Interviewer: The most distinctive residue of this site is a tyrosine on a helix, between an aspartate and a leucine. The target is the ElaA protein from Reichenbachiella, possibly just one domain of it, and the binder is an antibody Fv.

Target sequence: MEIQIKKFHQLSPDQLYQILKLRVDVFVVEQNCPYPELDNSDQSAEHFFVEKDGVPKAYLRLNVSNENKAKISRVVTASDFRGKSASRKLIEKALEISKNQEEIKSVVLQAQDYLTDFYASFGFEKTSDVYLEDGIPHVDMGKQMNRE

Starting heavy (HC) and light (LC) variable domains: VH: EVQLQESGPSLVKPSQTLSLTCSVTGDPTTIDFLSWIRKFPGNKLEYMGYIIDDGFTAYHPSLKSRISITRDTSKNQHYLQLSSVTTEDTATYYCANYLGEYWGEGTLVTVSA VL: DIVLTQSPATLSVTPGDSVSLSCRASQSVGNRLHWYQQKSHESPRLLIKYASIRASGIPSRFSGSGSGTDFTLSINSVETEDFGMYFCQQSYGRPRTFGGGTKLEIK

A model of the two together, with the target as the first chain:
């Protein structure tokens, strides 16, 4: 399973379209989860994805802030690509990349609460109580990058 | 509307493997977290473990050597296997979604020689 | 394991009474404490999630409060259909655990 990592300007128009289609098809259509899916964070992000036959099937987005943090968001796998550990491999790669960038002191994410144990398996720890976002329970989680 | 239904044998002999199926009907595309929970004689509940739609599983530590939770998305079915059963595994077995917004009806499994 | 201790074990009341059921956790679970009702010969039913949020379709006479280690389920003006077992369950620690239950019965 080969992981592609591209900055926004390195994505072809077709790749960008297919990534956004994957996110909309899963988050908005399948999960009935009406987040503002296009939030203007894609332009400054690194895009991590796996393709099959030229089509993105699993994806996440990594944004680095001025506060020495990286944020993982938009973790998604196409329904016909689940069960292959794709999201696990993408998260492991994002953590590896973050560890190699000394300015990144921690990696954070907002998890749906049912995924808390999944993210904990990578060393993320809960940093908030459960809160509702559009009626869906979420929790903030973070992982310190242990360089020192 | 989601409906959950457990099925499988009601009687299992010690040392055998208990195998149960949870069938999801109604709106099965909405089940992204499926758990198995059992109720012992005496009204004690145990959360056995779960599977999410990408295949990640989490198991009760006391069961992790004997339990397997799997799924077949093409059949909208989830499976529990519990190996090397003893009479202490006699319980009513339920499948449920994330927080138990939906529960199956439960199936009593008796482990007896 | 996080132990949830429910008290009392049995609560005998007359319809119309208001009651409170206690659940105490052996360590903090934040707000990850949920309440279930189970009547004879039925599956459990989610009443309250995340300490204080009523599940869909649950009558307003049920309410939950607390955080950390001390939690309360309140039933305002008990009705005849409310008799049965009540369980708390925490989803903070691994494994997830249930309390031993409180039986609500007619006096």

How should we read what follows?

Designer: All structures and effects come from prediction and may not reflect real binding. Numbering is sequential along each chain, not an antibody scheme. Binder residues carry HC or LC, and unlabelled ones, like that tyrosine, Y114, are the target's.

Interviewer: One variant has D to E at HC position 32, Y to F at HC 98 and Y to G at LC 50. HC D32 hydrogen-bonds to Y114, and both tyrosines hydrogen-bond to D113. Is binding preserved?

Designer: No, predicted binding falls far below the start. HC E32 and HC F98 still pack but lose their hydrogen bonds, while LC G50 gives up D113, V130 and P137. Stripping both hydroxyls from around D113 may be costly, though no mutation is isolated.

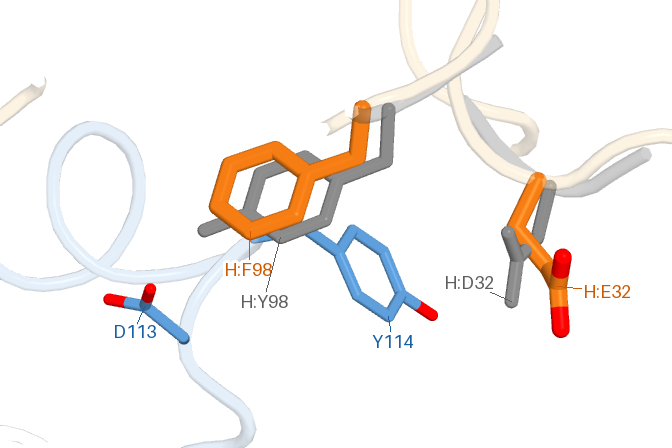
Y to F at HC 98 and D to E at HC 32 near D113 and Y114, with old side chains gray, new ones orange and target residues blue. Dashes in these pictures mark polar contacts in a single prediction; some don't hold up in repeat predictions, and the text doesn't count them.

Interviewer: Take T to L at HC position 30, which has no steady contact, and R to S at LC 32, whose arginine salt-bridges D113 but sits near K126. Would binding be worse or better?

Designer: Better, in the model, so both carry forward in the running best. HC L30 makes no steady contact either, LC S32 only grazes V130, and LC N31 now packs there. Relieving repulsion from K126 may outweigh the lost salt bridge.

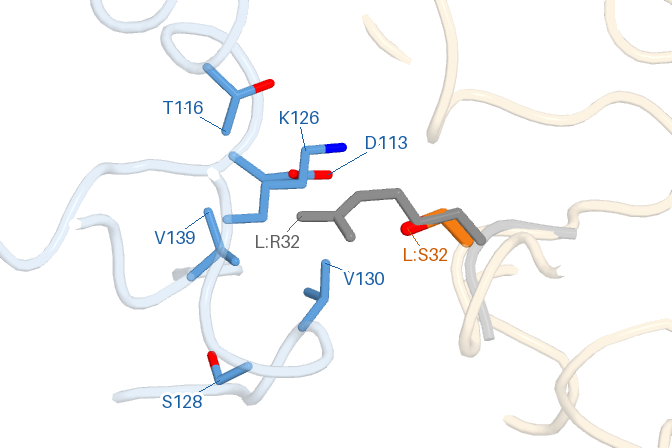
R to S at LC 32, with D113, K126 and V130.

Interviewer: Consider D to W at HC position 53, Y to F at HC 98 and N to S at LC 31. These respectively brush R82, bond to D113 and pack on D129 and V130. Are they tolerated?

Designer: Yes, with predicted affinity about unchanged, so the running best stays. HC W53 reaches T77, R82, S87 and Y114, perhaps offsetting the lost bonds at HC 98 and lost contacts at LC 31.

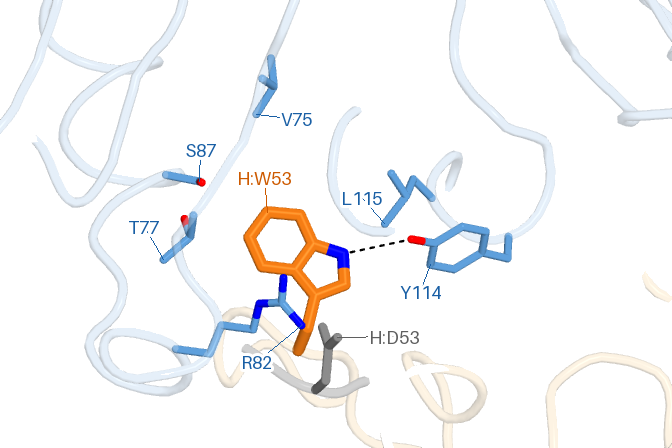
D to W at HC 53, with T77, R82, S87 and Y114.

Interviewer: HC F56 lies against D117 and F118, and LC S32 skims V130. Would F to Q at HC position 56, with S to H at LC 32, be worth keeping?

Designer: No, computed binding declines sharply. The model cannot place this variant confidently, so contacts offer no explanation. Losing a ring beside F118 is one possibility.

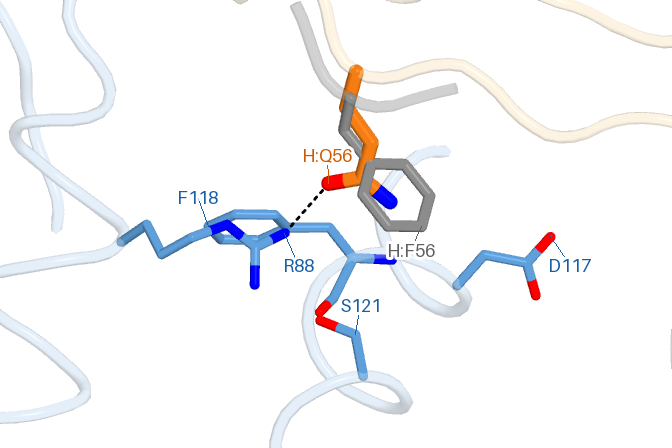
F to Q at HC 56, with D117 and F118.

Interviewer: Now D to L at HC position 32, D to S at HC 54 and F to W at HC 56. HC D32 bonds to Y114, HC D54 grazes G83 and F118, and HC F56 covers D117 and F118. Does the grip weaken or strengthen?

Designer: Neither, the predicted grip is essentially unchanged. HC L32 packs on Q31 and Y114, HC S54 makes a backbone bond with G83, and HC W56 keeps the same partners. The hydrogen bond from HC 32 looks replaceable.

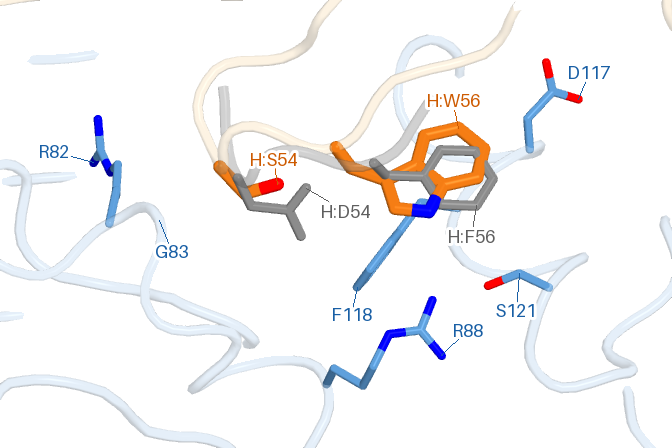
F to W at HC 56 and D to S at HC 54, with G83, D117 and F118.

Interviewer: Is binding preserved with Y to H at HC position 50, F to W at HC 56 and Y to S at LC 50? The tyrosines bond to D117 and D113 respectively, and the phenylalanine meets D117 and F118.

Designer: No, it is predicted to fall. HC W56 adds S121, but both tyrosine hydrogen bonds disappear and LC S50 retains only V130. Since tryptophan is tolerated in the previous variant, the tyrosine losses are likelier causes.

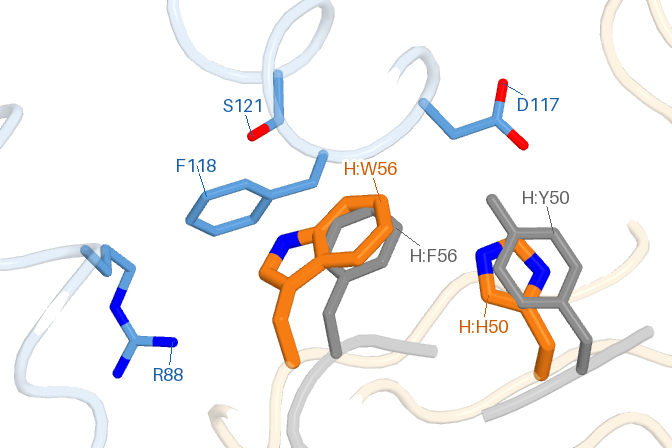
F to W at HC 56 and Y to H at HC 50, with D117, F118 and S121.

Interviewer: HC I52 and HC Y98 both pack on Y114, the latter also bonding to D113. Would I to F at HC position 52, with Y to R at HC 98, be worse or better?

Designer: Far worse, by prediction. HC F52 adds L115, while HC R98 keeps Y114 but loses D113 despite their opposite charges. That loss, or extra bulk at HC 52, could be responsible.

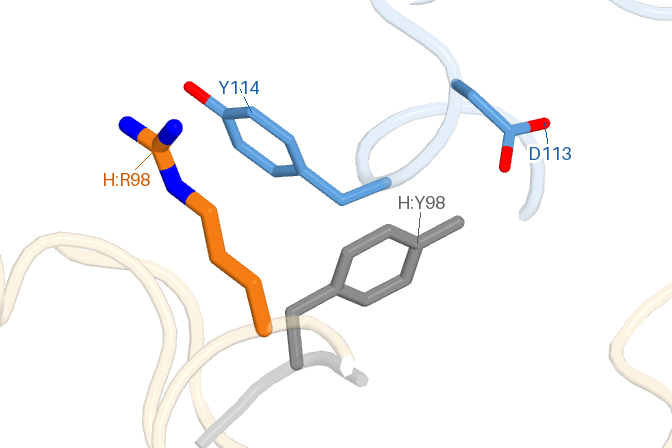
Y to R at HC 98, with D113 and Y114.

Interviewer: Is Y to L at HC position 50 tolerated alongside N to D at LC 31? The tyrosine bonds to D117, and the asparagine to the V130 backbone.

Designer: No, modelled affinity drops. HC L50 hardly reaches D117, and LC D31 loses its backbone bond while bringing negative charge close to D129. Repulsion there plausibly adds to the lost contacts.

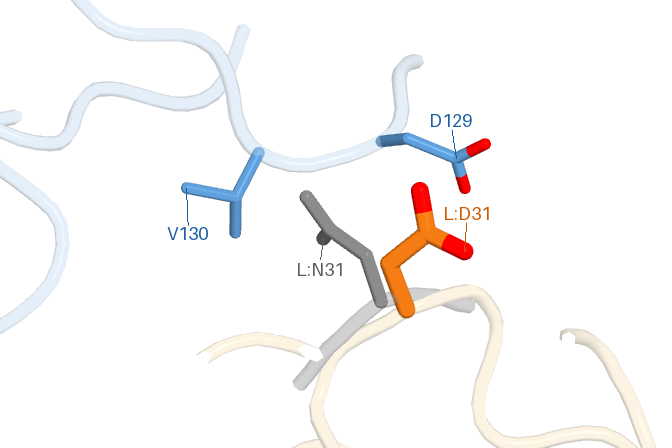
N to D at LC 31, with D129 and V130.

Interviewer: Suppose we adopt D to G at HC position 32, F to Y at HC 33 and Y to L at LC 50. The HC residues contact Y114, and LC Y50 spans D113, V130 and P137. Worth keeping?

Designer: No, expected binding declines steeply. HC Y33 still packs on Y114, but HC G32 scarcely does. LC L50 holds V130 and P137 without D113, and HC Y98 loses its bond to the D113 backbone. Hydrophobic packing alone may not replace that tyrosine.

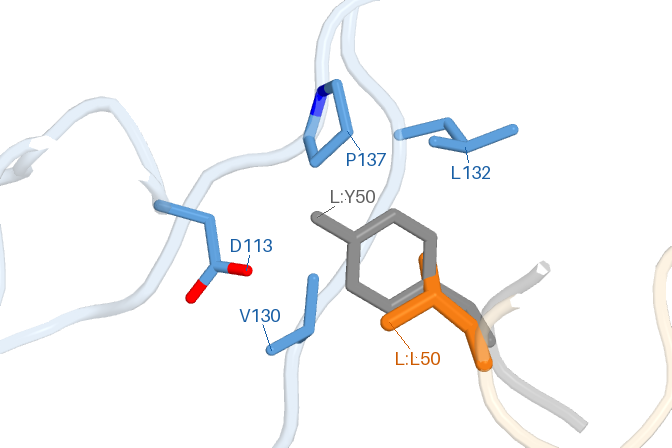
Y to L at LC 50, with D113, V130 and P137.

Interviewer: Next come D to E at HC position 32, Y to W at HC 50 and N to R at LC 31, where the old residues bond to Y114, D117 and V130 respectively. Weaker or stronger?

Designer: Weaker, in the prediction. HC E32 keeps its bond, but HC W50 only packs on D117. LC R31 trades V130 for a backbone bond to D129, forming no salt bridge. HC Y98 again loses the D113 backbone, so several losses may add up.

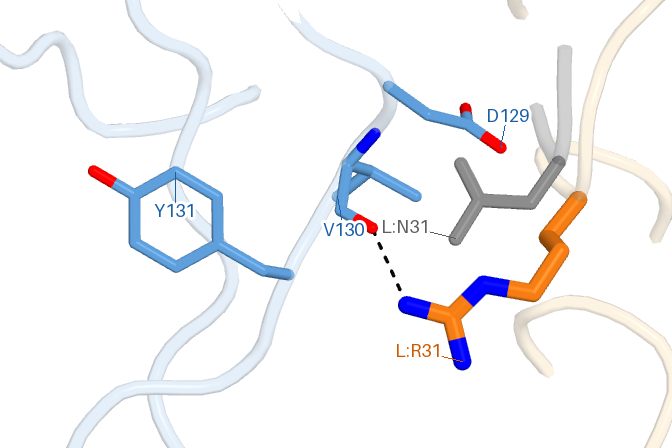
N to R at LC 31, with D129 and V130.

Interviewer: HC D32 and HC I52 contact Y114, and LC R94 salt-bridges D117. Is binding preserved with D to G at HC position 32, I to R at HC 52 and R to E at LC 94?

Designer: No, predicted binding is greatly reduced, with no reliable pose to interpret. A glutamate facing D117 or a long charged residue crowding Y114 could hurt, but that is conjecture.

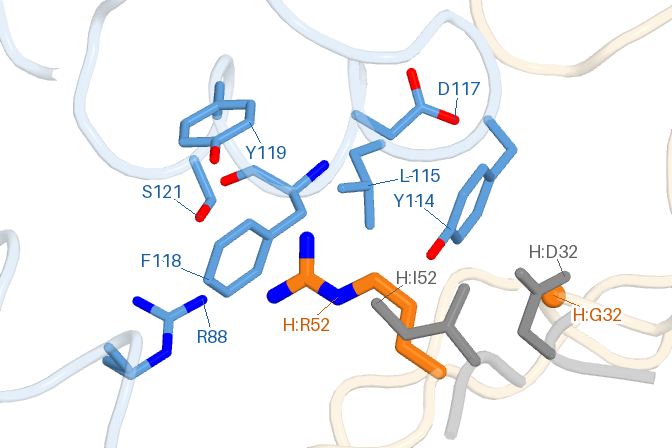
I to R at HC 52 and D to G at HC 32, overlaid on the earlier design's pose, with Y114, D117 and F118.

Interviewer: What about F to V at HC position 56, S to Q at LC 91 and R to T at LC 94? HC F56 and LC R94 both engage D117, while LC S91 brushes D113 and K126. Worse or better?

Designer: Worse, as computed. LC Q91 gains a hydrogen bond to D113, but HC V56 keeps only F118 and LC T94 merely grazes D117. Uncovering D117 from both chains probably outweighs the gain.

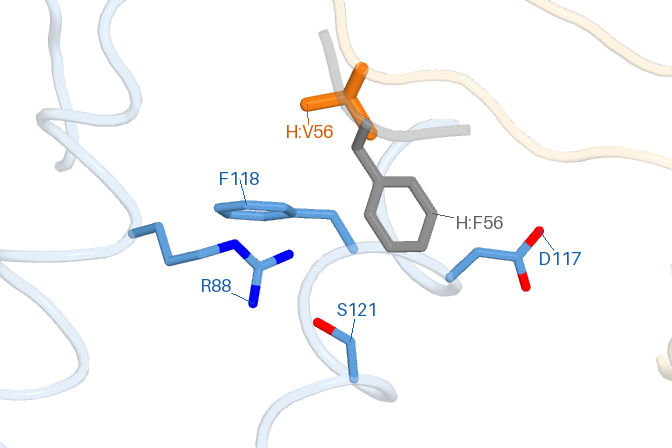
F to V at HC 56, with D117 and F118.

Interviewer: Are F to I at HC position 33, Y to I at HC 98 and N to H at LC 31 tolerated? Both rings pack on Y114, HC Y98 bonds to D113, and LC N31 meets D129 and V130.

Designer: Yes, predicted affinity holds about level. Both isoleucines pack on Y114, and LC H31 hydrogen-bonds to D129, possibly compensating for the lost D113 bonds. So HC Y98 is not indispensable.

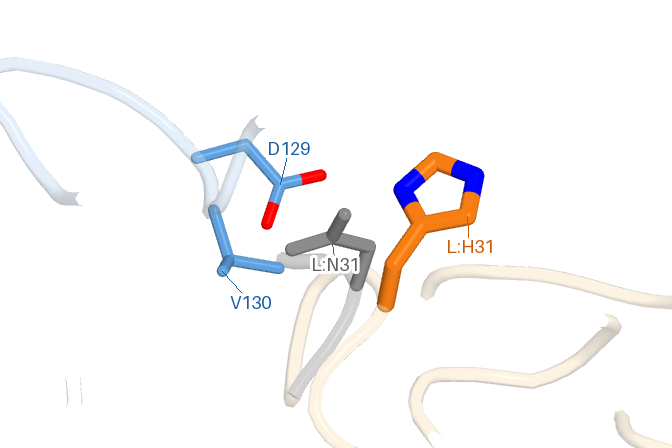
N to H at LC 31, with D129 and V130.

Interviewer: HC Y50 bonds to D117, and HC F56 rests on D117 and F118. Would Y to N at HC position 50, with F to Y at HC 56, be worth keeping?

Designer: Not especially, as modelled binding barely changes. HC N50 nearly loses D117, but HC Y56 keeps its partners and adds S121, and HC A58 now packs on D117. Neighbors can apparently cover for the tyrosine.

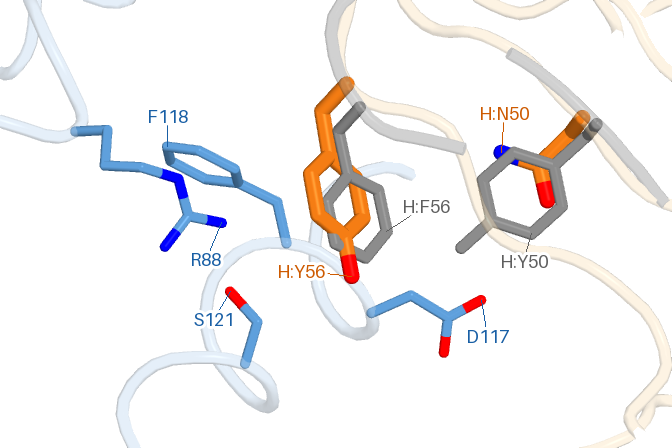
F to Y at HC 56 and Y to N at HC 50, with D117, F118 and S121.

Interviewer: Take D to P at HC position 32, I to T at HC 52 and G to R at LC 30. The HC residues contact Y114, and LC G30 just brushes D129. Does the grip weaken or strengthen?

Designer: It is predicted to strengthen, and this becomes the running best. LC R30 packs on S128 and salt-bridges D129, HC P32 packs on Y114, and HC T52 touches it lightly. HC D54 also bonds to the G83 backbone. The charge pair is a plausible contributor, but the mutations come together.

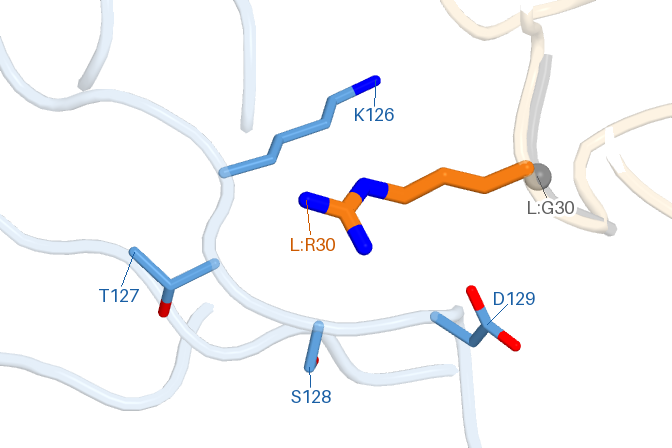
G to R at LC 30, with S128 and D129.

Interviewer: From there, is binding preserved with T to S at HC position 29, P to Q at HC 32 and R to H at LC 30? These respectively graze E30, pack on Y114 and salt-bridge D129.

Designer: Yes, essentially preserved in the model, so the running best stands. HC S29 still grazes E30, HC Q32 hydrogen-bonds to Y114, and LC H30 to D129. Those bonds may substitute for the salt bridge.

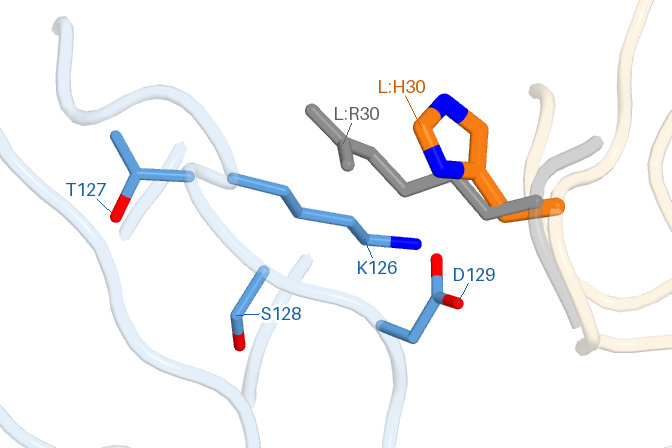
R to H at LC 30, with S128 and D129.

Interviewer: Consider F to L at HC position 33, R to S at LC 94 and R to K at LC 96. HC F33 packs on Y114, LC R94 salt-bridges D117, and LC R96 hardly reaches it. Worse or better?

Designer: Better, by prediction, and all three are kept. HC L33 still packs on Y114, and LC K96 takes over the salt bridge as LC S94 withdraws. Lysine may be better placed for D117, though the leucine could also contribute.

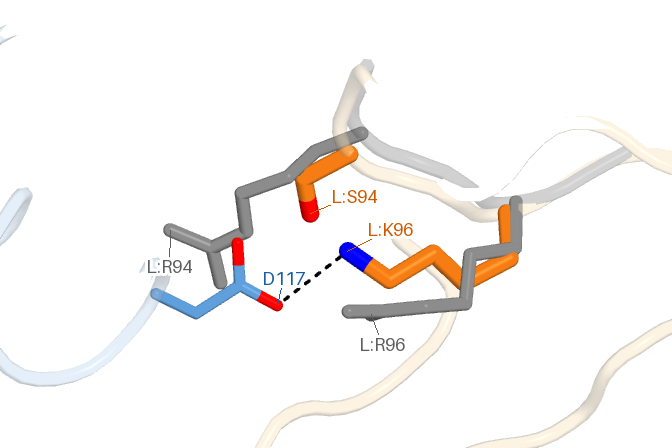
R to S at LC 94 and R to K at LC 96, with D117.

Interviewer: Which design is best overall?

Designer: That one, predicted to bind far better than the start, with a confidently modelled interface. It carries HC L30, P32, L33 and T52, plus LC R30, S32, S94 and K96.

Final sequences: VH: EVQLQESGPSLVKPSQTLSLTCSVTGDPTLIPLLSWIRKFPGNKLEYMGYITDDGFTAYHPSLKSRISITRDTSKNQHYLQLSSVTTEDTATYYCANYLGEYWGEGTLVTVSA VL: DIVLTQSPATLSVTPGDSVSLSCRASQSVRNSLHWYQQKSHESPRLLIKYASIRASGIPSRFSGSGSGTDFTLSINSVETEDFGMYFCQQSYGSPKTFGGGTKLEIK

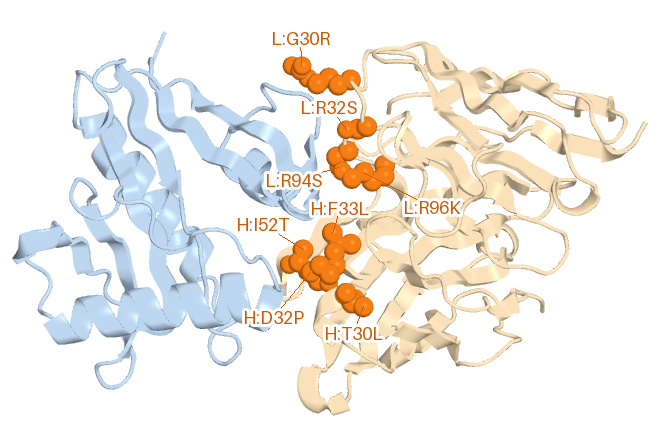
The whole final complex, with the target pale blue, the binder pale orange and side chains that differ from the start as orange spheres.

Interviewer: What does this target want from a binder?

Designer: The predictions favor packing around Y114 from HC 32, 33, 52 and 98, where aliphatic side chains can serve, and an aromatic at HC 56 over D117 and F118. They favor tyrosine at LC 50, bonding to D113 while covering V130 and P137, since every variant replacing it fares worse. Tyrosines at HC 50 and 98 are useful but replaceable in some combinations.

The acidic residues suit positive or hydrogen-bonding partners: lysine at LC 96 for D117, and arginine or histidine at LC 30 for D129. A small residue at LC 32 appears to suit the spot beside K126.

The predictions disfavor variants with acids facing D129 or D117, glycine at HC 32, bulky residues at HC 52, or no ring at HC 56. Every variant combines mutations, so these preferences remain inferences.